Student: An arginine on one of the target's strands sits at the heart of this site, within reach of both helices and a loop of the binder. The target is a DUF4286 domain-containing protein from Planctomycetota: MGIDGLHLDPGDDRHRNTKCRIRRLMTYRYTVRAFFEHEGVADEWVRWLQEGHCREVLDGGARSAEILEIEDVENGFEVRYDFPDKAGFERYERTHAPSLREEGLARFPTERGITYERACGCVIHVEG

The starting design is a 63-residue minibinder: VSVEELKKIDFSAMSKEERYALARENPLSFNEYFRQRGAGFNPNSLKGMSPEEQDLYQYMAAQ

A model of the two together, with the target as the first chain:
């Protein structure tokens, strides 16, 4: 019938991974948390992010960077980097992240009383 | 280096510098390696990892 003709994409009779395709186009968030034994080291780290490192991640393809202080943890911080899509994050990981990681760890190695965590995911909904 | 190849590596037989060089050159493989191991914001997911693997996770997370 005529309306069924709009399904004419014969090479993709199933698109069984439509959710995966949509999520590949969604904002992809890379999140880092850092926890510090020493407030002075945390202050240095946050300042370093504000004064240059966040901009380097933006130069690497992130469209935004946000730093928050975690309320229920002493000297705990979270940084959120939003990339236009997962492929953009993967390019960043191949082309920019290794040198930035080396620079960051040279200044802020775990021996200064730091523990890092990371997670990645698609932003699947925004309400505003 | 693929995730399947990473699973066969004895990281304790490598120096710290060798481990970091491998991760630096294979970031997507290490991302998937740790994802398959359940690593993330749940520190309990790291309990079964060796000290060398935990150090590699810190390297990956530290930027």

Tutor: That is the target's Arg118. All structures here, and all verdicts on binding, are computed rather than measured. Each round is compared with the parent, the best design so far.

Student: Does L28H+N31A+Q63I favour or disfavour binding?

Tutor: It strongly disfavours predicted binding. In the parent, Leu28 rests against target Glu90 and Arg94, Asn31 hydrogen-bonds to target Glu93 and Arg118, and Gln63 to target Tyr92. Alanine and isoleucine side chains cannot make such bonds, but the variant cannot be placed reliably, and no single substitution can be blamed.

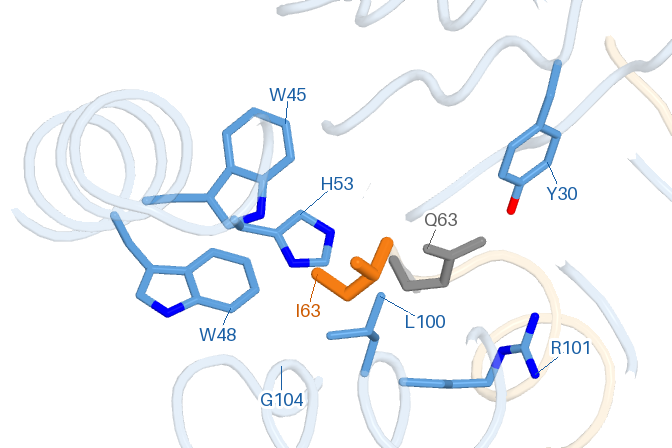
Q63I, old side chain gray and new orange, with target residues including Trp48, His53 and Arg101 in blue. The close-ups each come from a single predicted structure, whose polar contacts are dashed; the text goes by what most predictions agree on, which may be fewer bonds.

Student: Evaluate Q58K: better binder, worse, or equivalent?

Tutor: A far worse binder, as modelled. Gln58, on the binder's fourth helix, touches target Thr110 and hydrogen-bonds to the backbone of target Tyr116. Lysine leaves no trustworthy pose, perhaps because a longer, charged side chain fits poorly beside that strand.

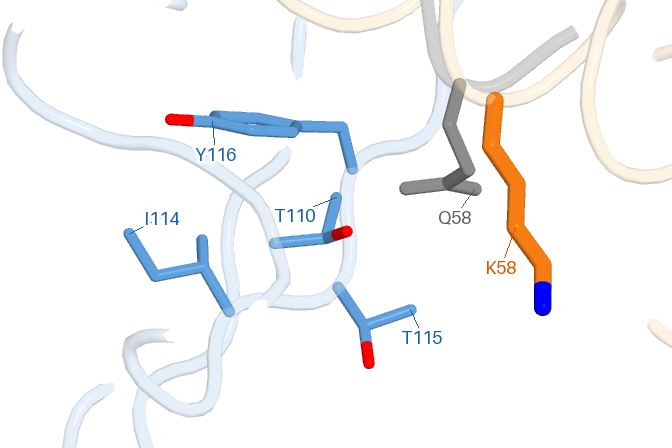
Q58K beside target Thr110, Thr115 and Tyr116.

Student: Does Q58N sacrifice binding strength?

Tutor: Yes, predicted strength falls. Asparagine keeps the same partners and the backbone bond, and binder Gln63 even gains packing, so the contacts don't explain the loss.

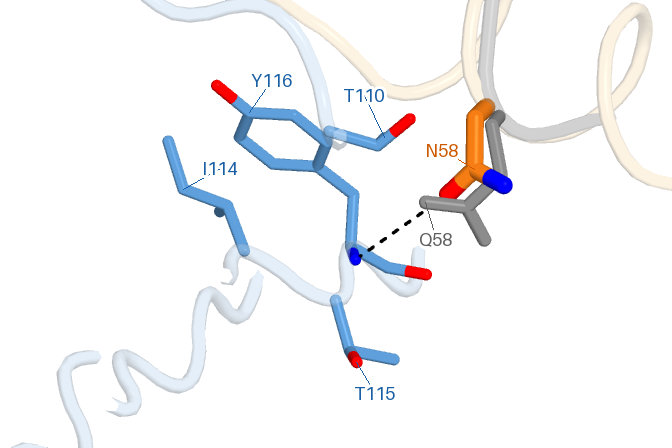
Q58N beside target Thr110, Thr115 and Tyr116.

Student: Comment on whether F41I favours binding.

Tutor: It is predicted to disfavour it. From a binder loop, Phe41 lies across the target's strands at Thr31, Arg33, Glu117, Arg118 and Ala119. Isoleucine makes no lasting contact, suggesting that hydrophobicity alone cannot replace the broad, flat ring.

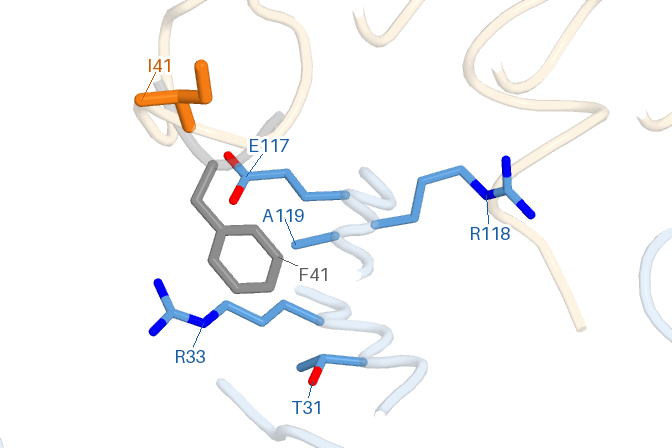
F41I with target Thr31, Arg33 and Arg118.

Student: Is P27A better, worse, or equivalent?

Tutor: Worse, by prediction. Pro27, in the binder's third helix, sits against target Glu93 and Arg94, whereas with alanine the placement becomes uncertain. Proline's ring may supply both packing and rigidity.

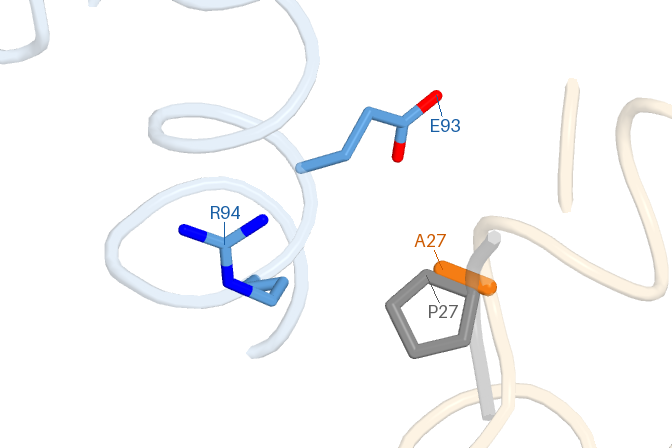
P27A beside target Glu93 and Arg94.

Student: Does A13K+R24H+N31D sacrifice strength?

Tutor: No, predicted strength improves, and this becomes the parent. Binder Asp31 turns a hydrogen bond with target Arg118 into a salt bridge, despite the like charge of target Glu93 nearby. Binder His24 stays against target Pro98 and Glu102 but gives up arginine's salt bridge, while position 13 still has no stable partner. The new charge pair may help, but its share isn't isolated.

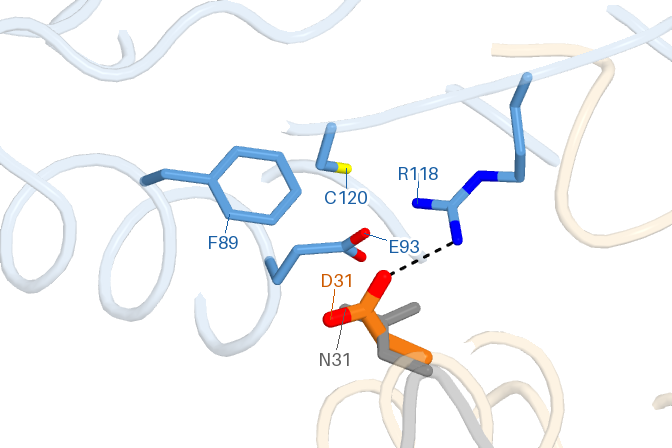
N31D with target Phe89, Glu93 and Arg118.

Student: Does K16R+A62I favour or disfavour binding?

Tutor: It favours modelled binding, and both substitutions carry forward. Binder Arg16 keeps lysine's salt bridge to target Glu111. Near the binder's end, Ala62 touched target Leu105 and Tyr116, and isoleucine also reaches Arg101 and Gly104. Binder Tyr20 now meets that leucine too. Fuller packing is a plausible cause, though either substitution could contribute.

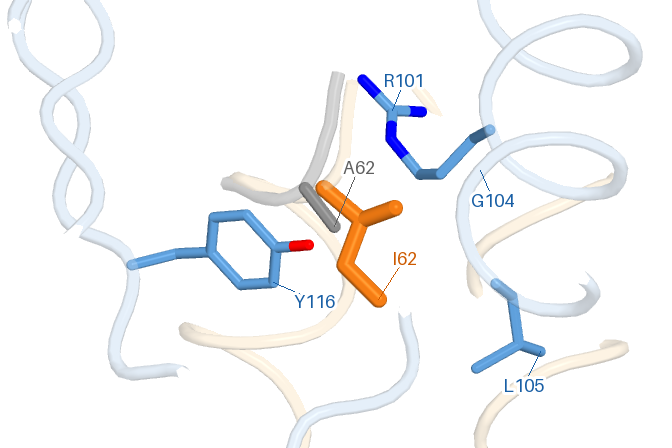
A62I among target Arg101, Gly104, Leu105 and Tyr116.

Student: Evaluate N42R against that parent.

Tutor: A better predicted binder, and the new parent. Neither side chain at this loop position steadily engages the target. Elsewhere, binder Met60 gains a backbone hydrogen bond to target Tyr30 and some packing is lost, so the cause is unclear.

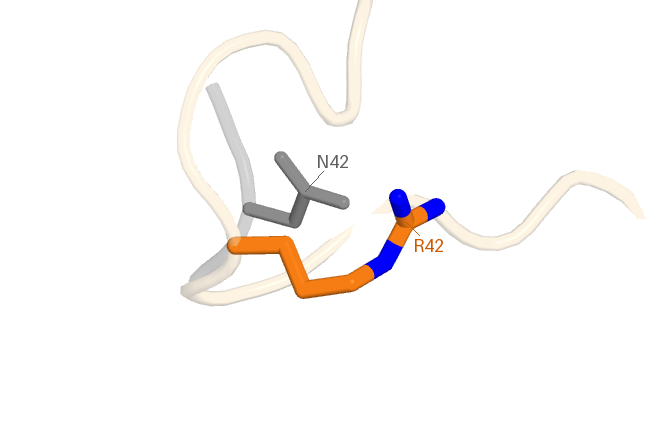
N42R, with no target residue near enough to draw.

Student: Does Y20R cost any strength?

Tutor: No, computed strength is about the same, and the parent stays. Tyr20, on the binder's second helix, leans on target Leu105, which arginine only grazes. That contact may be dispensable, or offset by shifts elsewhere.

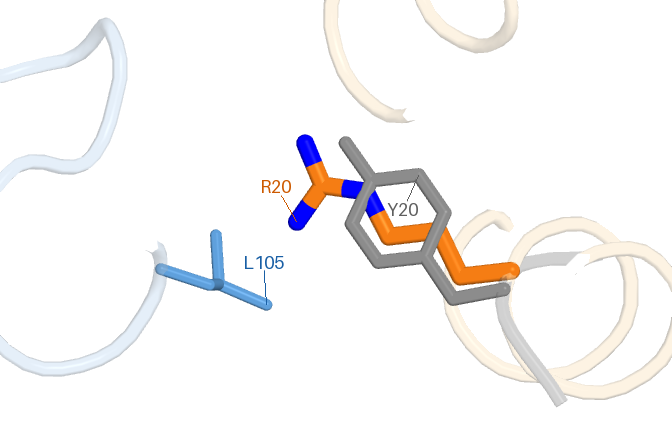
Y20R beside target Leu105.

Student: Comment on how R35E+F41H affects binding.

Tutor: It disfavours predicted binding. Binder Glu35 removes a like-charge pairing with target Lys86 but scarcely reaches it. Binder His41 touches target Ala119 and Cys120, abandoning most of phenylalanine's footprint. That loss may dominate, though the effects aren't separated here.

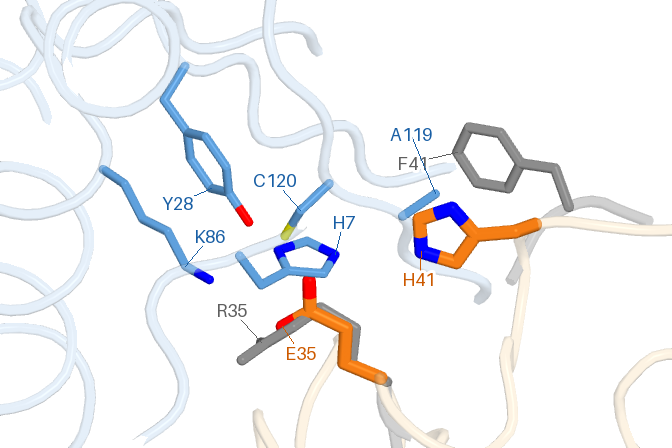
R35E+F41H, the old binder laid onto the new pose, with target Lys86, Ala119 and Cys120.

Student: Is H24R+L28E+I62A better, worse, or equivalent?

Tutor: Far worse, as computed. Binder Arg24 loses histidine's contact with target Glu102, and binder Ala62 no longer reaches target Gly104. Binder Glu28 trades leucine's packing along a target helix for a salt bridge with Arg94 there. The new charge pair apparently cannot repay the combined losses.

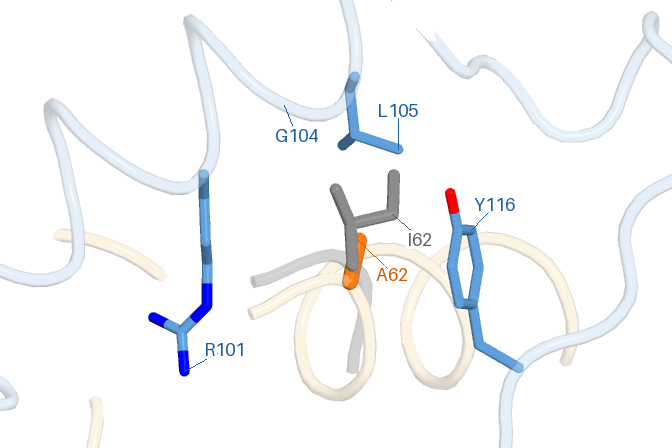
I62A among target Arg101, Gly104, Leu105 and Tyr116.

Student: Does R35H+Q63R sacrifice strength?

Tutor: Yes, modelled strength drops. Binder His35 has no lasting partner, while Arg63 keeps glutamine's bond to target His53 and adds contacts with target Tyr30, Tyr81, Leu100 and Arg101. The interface looks richer, so these contacts don't account for the result.

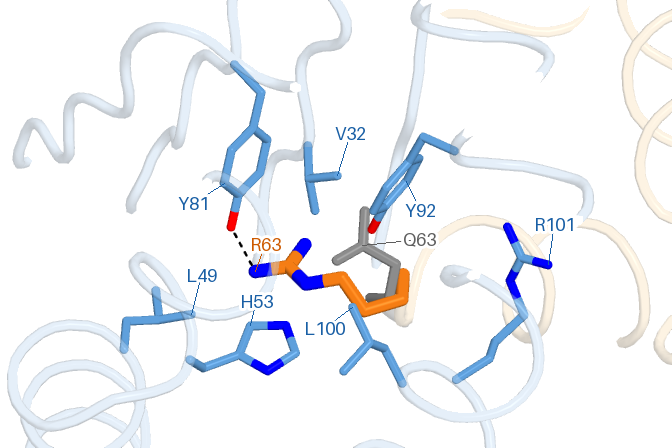
Q63R with target His53, Tyr81, Leu100 and Arg101.

Student: Does F41E favour or disfavour binding?

Tutor: It strongly disfavours it in the prediction. Glutamate holds none of the ring's contacts, even though the patch includes target Arg33 and Arg118. As with isoleucine, the missing flat surface probably matters, and a charge is also costly to pull out of water.

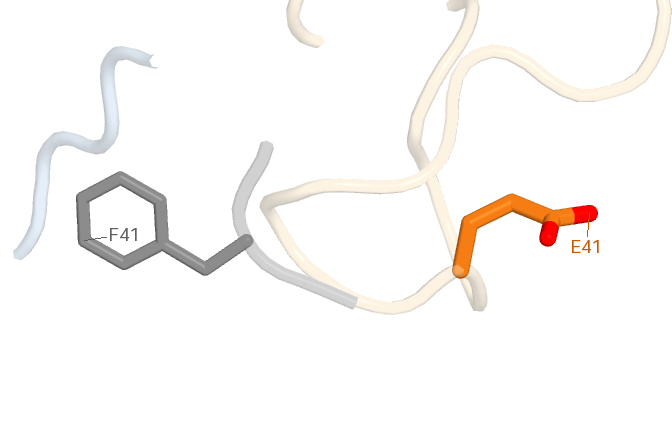
F41E, the old binder laid onto the new pose, with no target residue near enough to draw.

Student: Evaluate R35D: better, worse, or equivalent?

Tutor: Roughly equivalent by prediction, so the parent keeps Arg35. Aspartate removes the positive charge near target Lys86 but finds no partner, suggesting that this repulsion costs little.

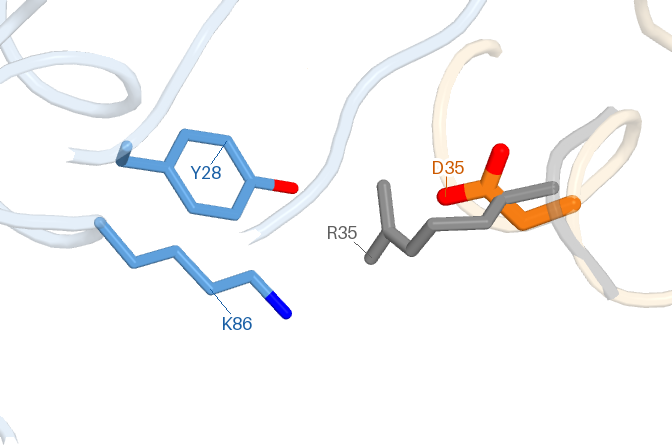
R35D with target Tyr28 and Lys86.

Student: Does L28A give up strength?

Tutor: Yes, predicted strength is sacrificed. Binder Leu28 covers target Glu90, Glu93 and Arg94, whereas alanine just brushes the arginine. Charged side chains have hydrocarbon stems, and leucine probably suits this helix by lying along them.

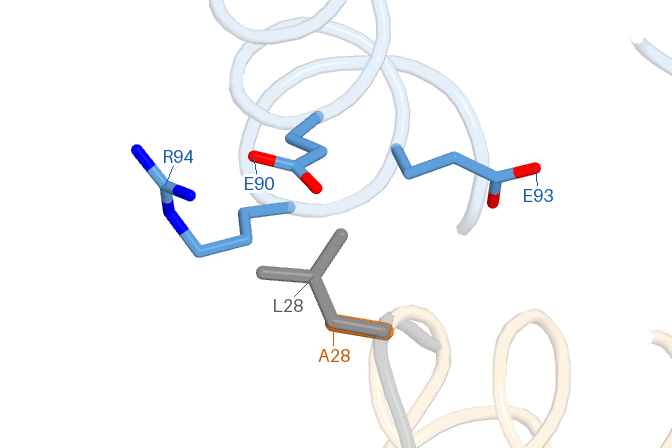
L28A beside target Glu90, Glu93 and Arg94.

Student: Comment on whether N44G favours binding.

Tutor: It favours computed binding and joins the parent. This loop position has no stable target contact before or after, but binder Gln58 regains packing with target Tyr116, and binder Ile62 with target Arg101. Glycine's backbone freedom may let the binder settle differently.

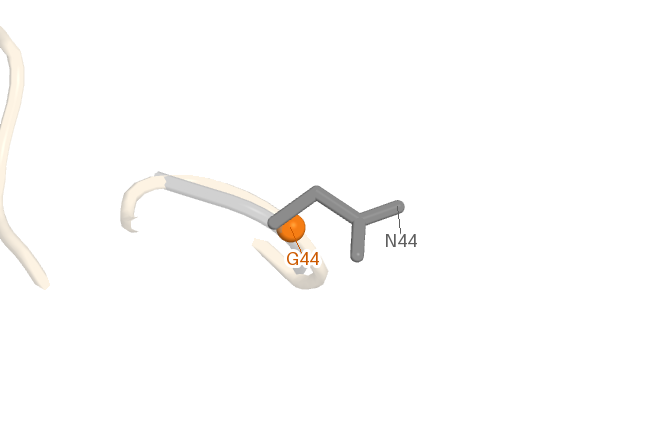
N44G, with no target residue near enough to draw.

Student: How does L28V+F41Y+Q58E compare?

Tutor: It is predicted to be a far worse binder. Binder Val28 and Glu58 keep their predecessors' contacts, but Tyr41 retains only target Ala119. The added hydroxyl may displace the ring, although the smaller valine or the new charge could also hurt.

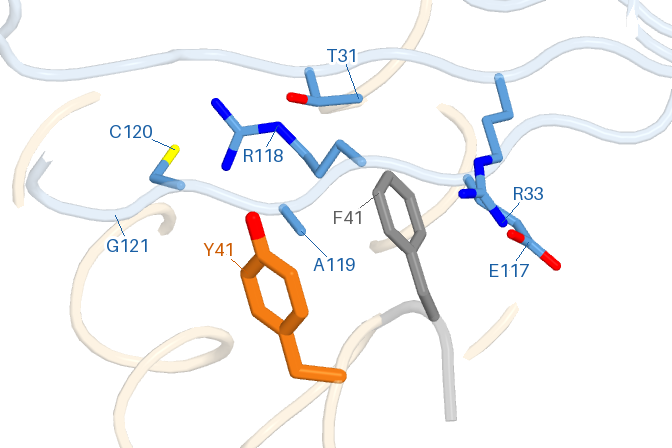
F41Y with target Thr31, Arg33, Arg118 and Ala119.

Student: Does H24K+D31N+I62A sacrifice strength?

Tutor: Yes, a great deal of predicted strength. Binder Lys24 gains a salt bridge to target Glu102, but Asn31 reduces the one with target Arg118 to a hydrogen bond. Binder Ala62 loses target Arg101 and Gly104. This fits a role for the parent's Asp31 and Ile62 without isolating either.

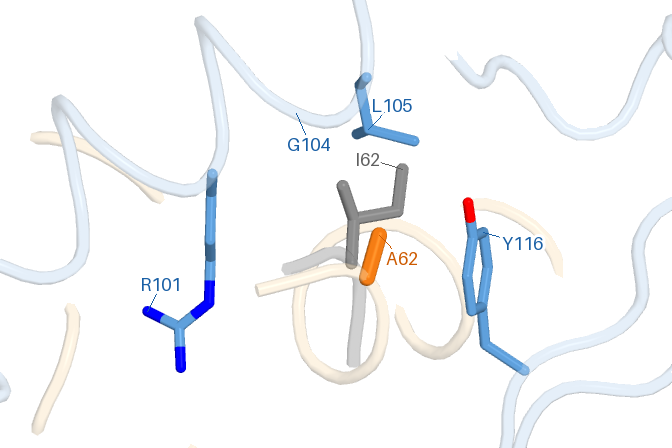
I62A with target Arg101, Gly104, Leu105 and Tyr116.

Student: Does M60Y favour or disfavour binding?

Tutor: It strongly disfavours modelled binding. Met60, on the binder's fourth helix, nestles against target Arg101 and Arg118, with backbone hydrogen bonds to both and to target Tyr30. Tyrosine still touches the arginines but loses the bonds to Tyr30 and Arg118. Its rigid ring may shift a backbone that flexible methionine leaves in place.

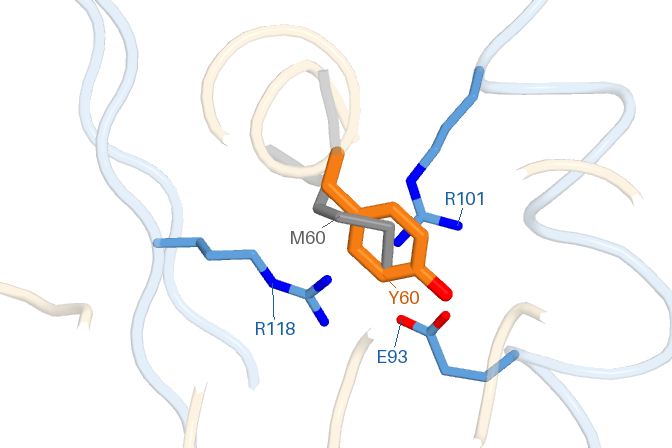
M60Y among target Glu93, Arg101 and Arg118.

Student: Which design comes out best overall?

Tutor: The one carrying A13K+K16R+R24H+N31D+N42R+N44G+A62I. It is predicted to bind far better than the start, with a confidently modelled interface: VSVEELKKIDFSKMSREERYALAHENPLSFDEYFRQRGAGFRPGSLKGMSPEEQDLYQYMAIQ

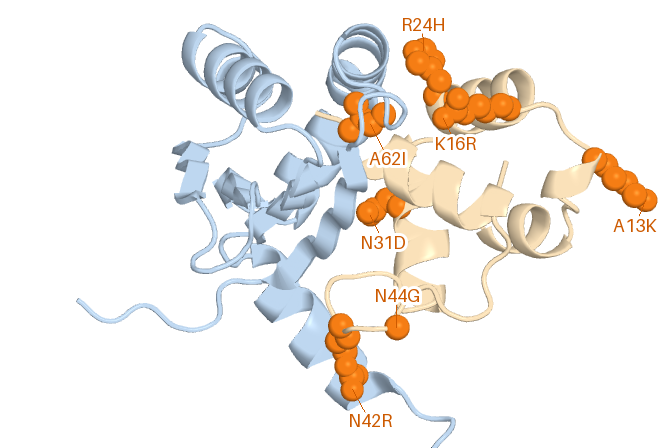
The final complex, target pale blue and binder pale orange, with side chains that differ from the start as orange spheres.

Student: So what does this target want from a binder?

Tutor: The predictions favour a fourth helix that hydrogen-bonds to the target strand from Tyr116 to Arg118 and to target Arg101, with neutral glutamine at binder position 58 and flexible methionine at 60. They favour phenylalanine at binder position 41, spread over the strands, and proline at 27 and leucine at 28 against the target helix around Glu93.

Aspartate at binder position 31, facing target Arg118, and isoleucine at 62, by target Leu105, also look useful, though both arrive alongside other substitutions. Arg42 and Gly44 in the binder's loop improve predicted binding without steady contact, while positions 20 and 35 tolerate the single substitutions tried.

The predictions argue against replacing the ring at binder position 41, trimming 27 or 28 to alanine, shortening or charging 58, and putting tyrosine at 60. An extra salt bridge or hydrogen bond is no guarantee of improvement, particularly when existing packing is lost along the way.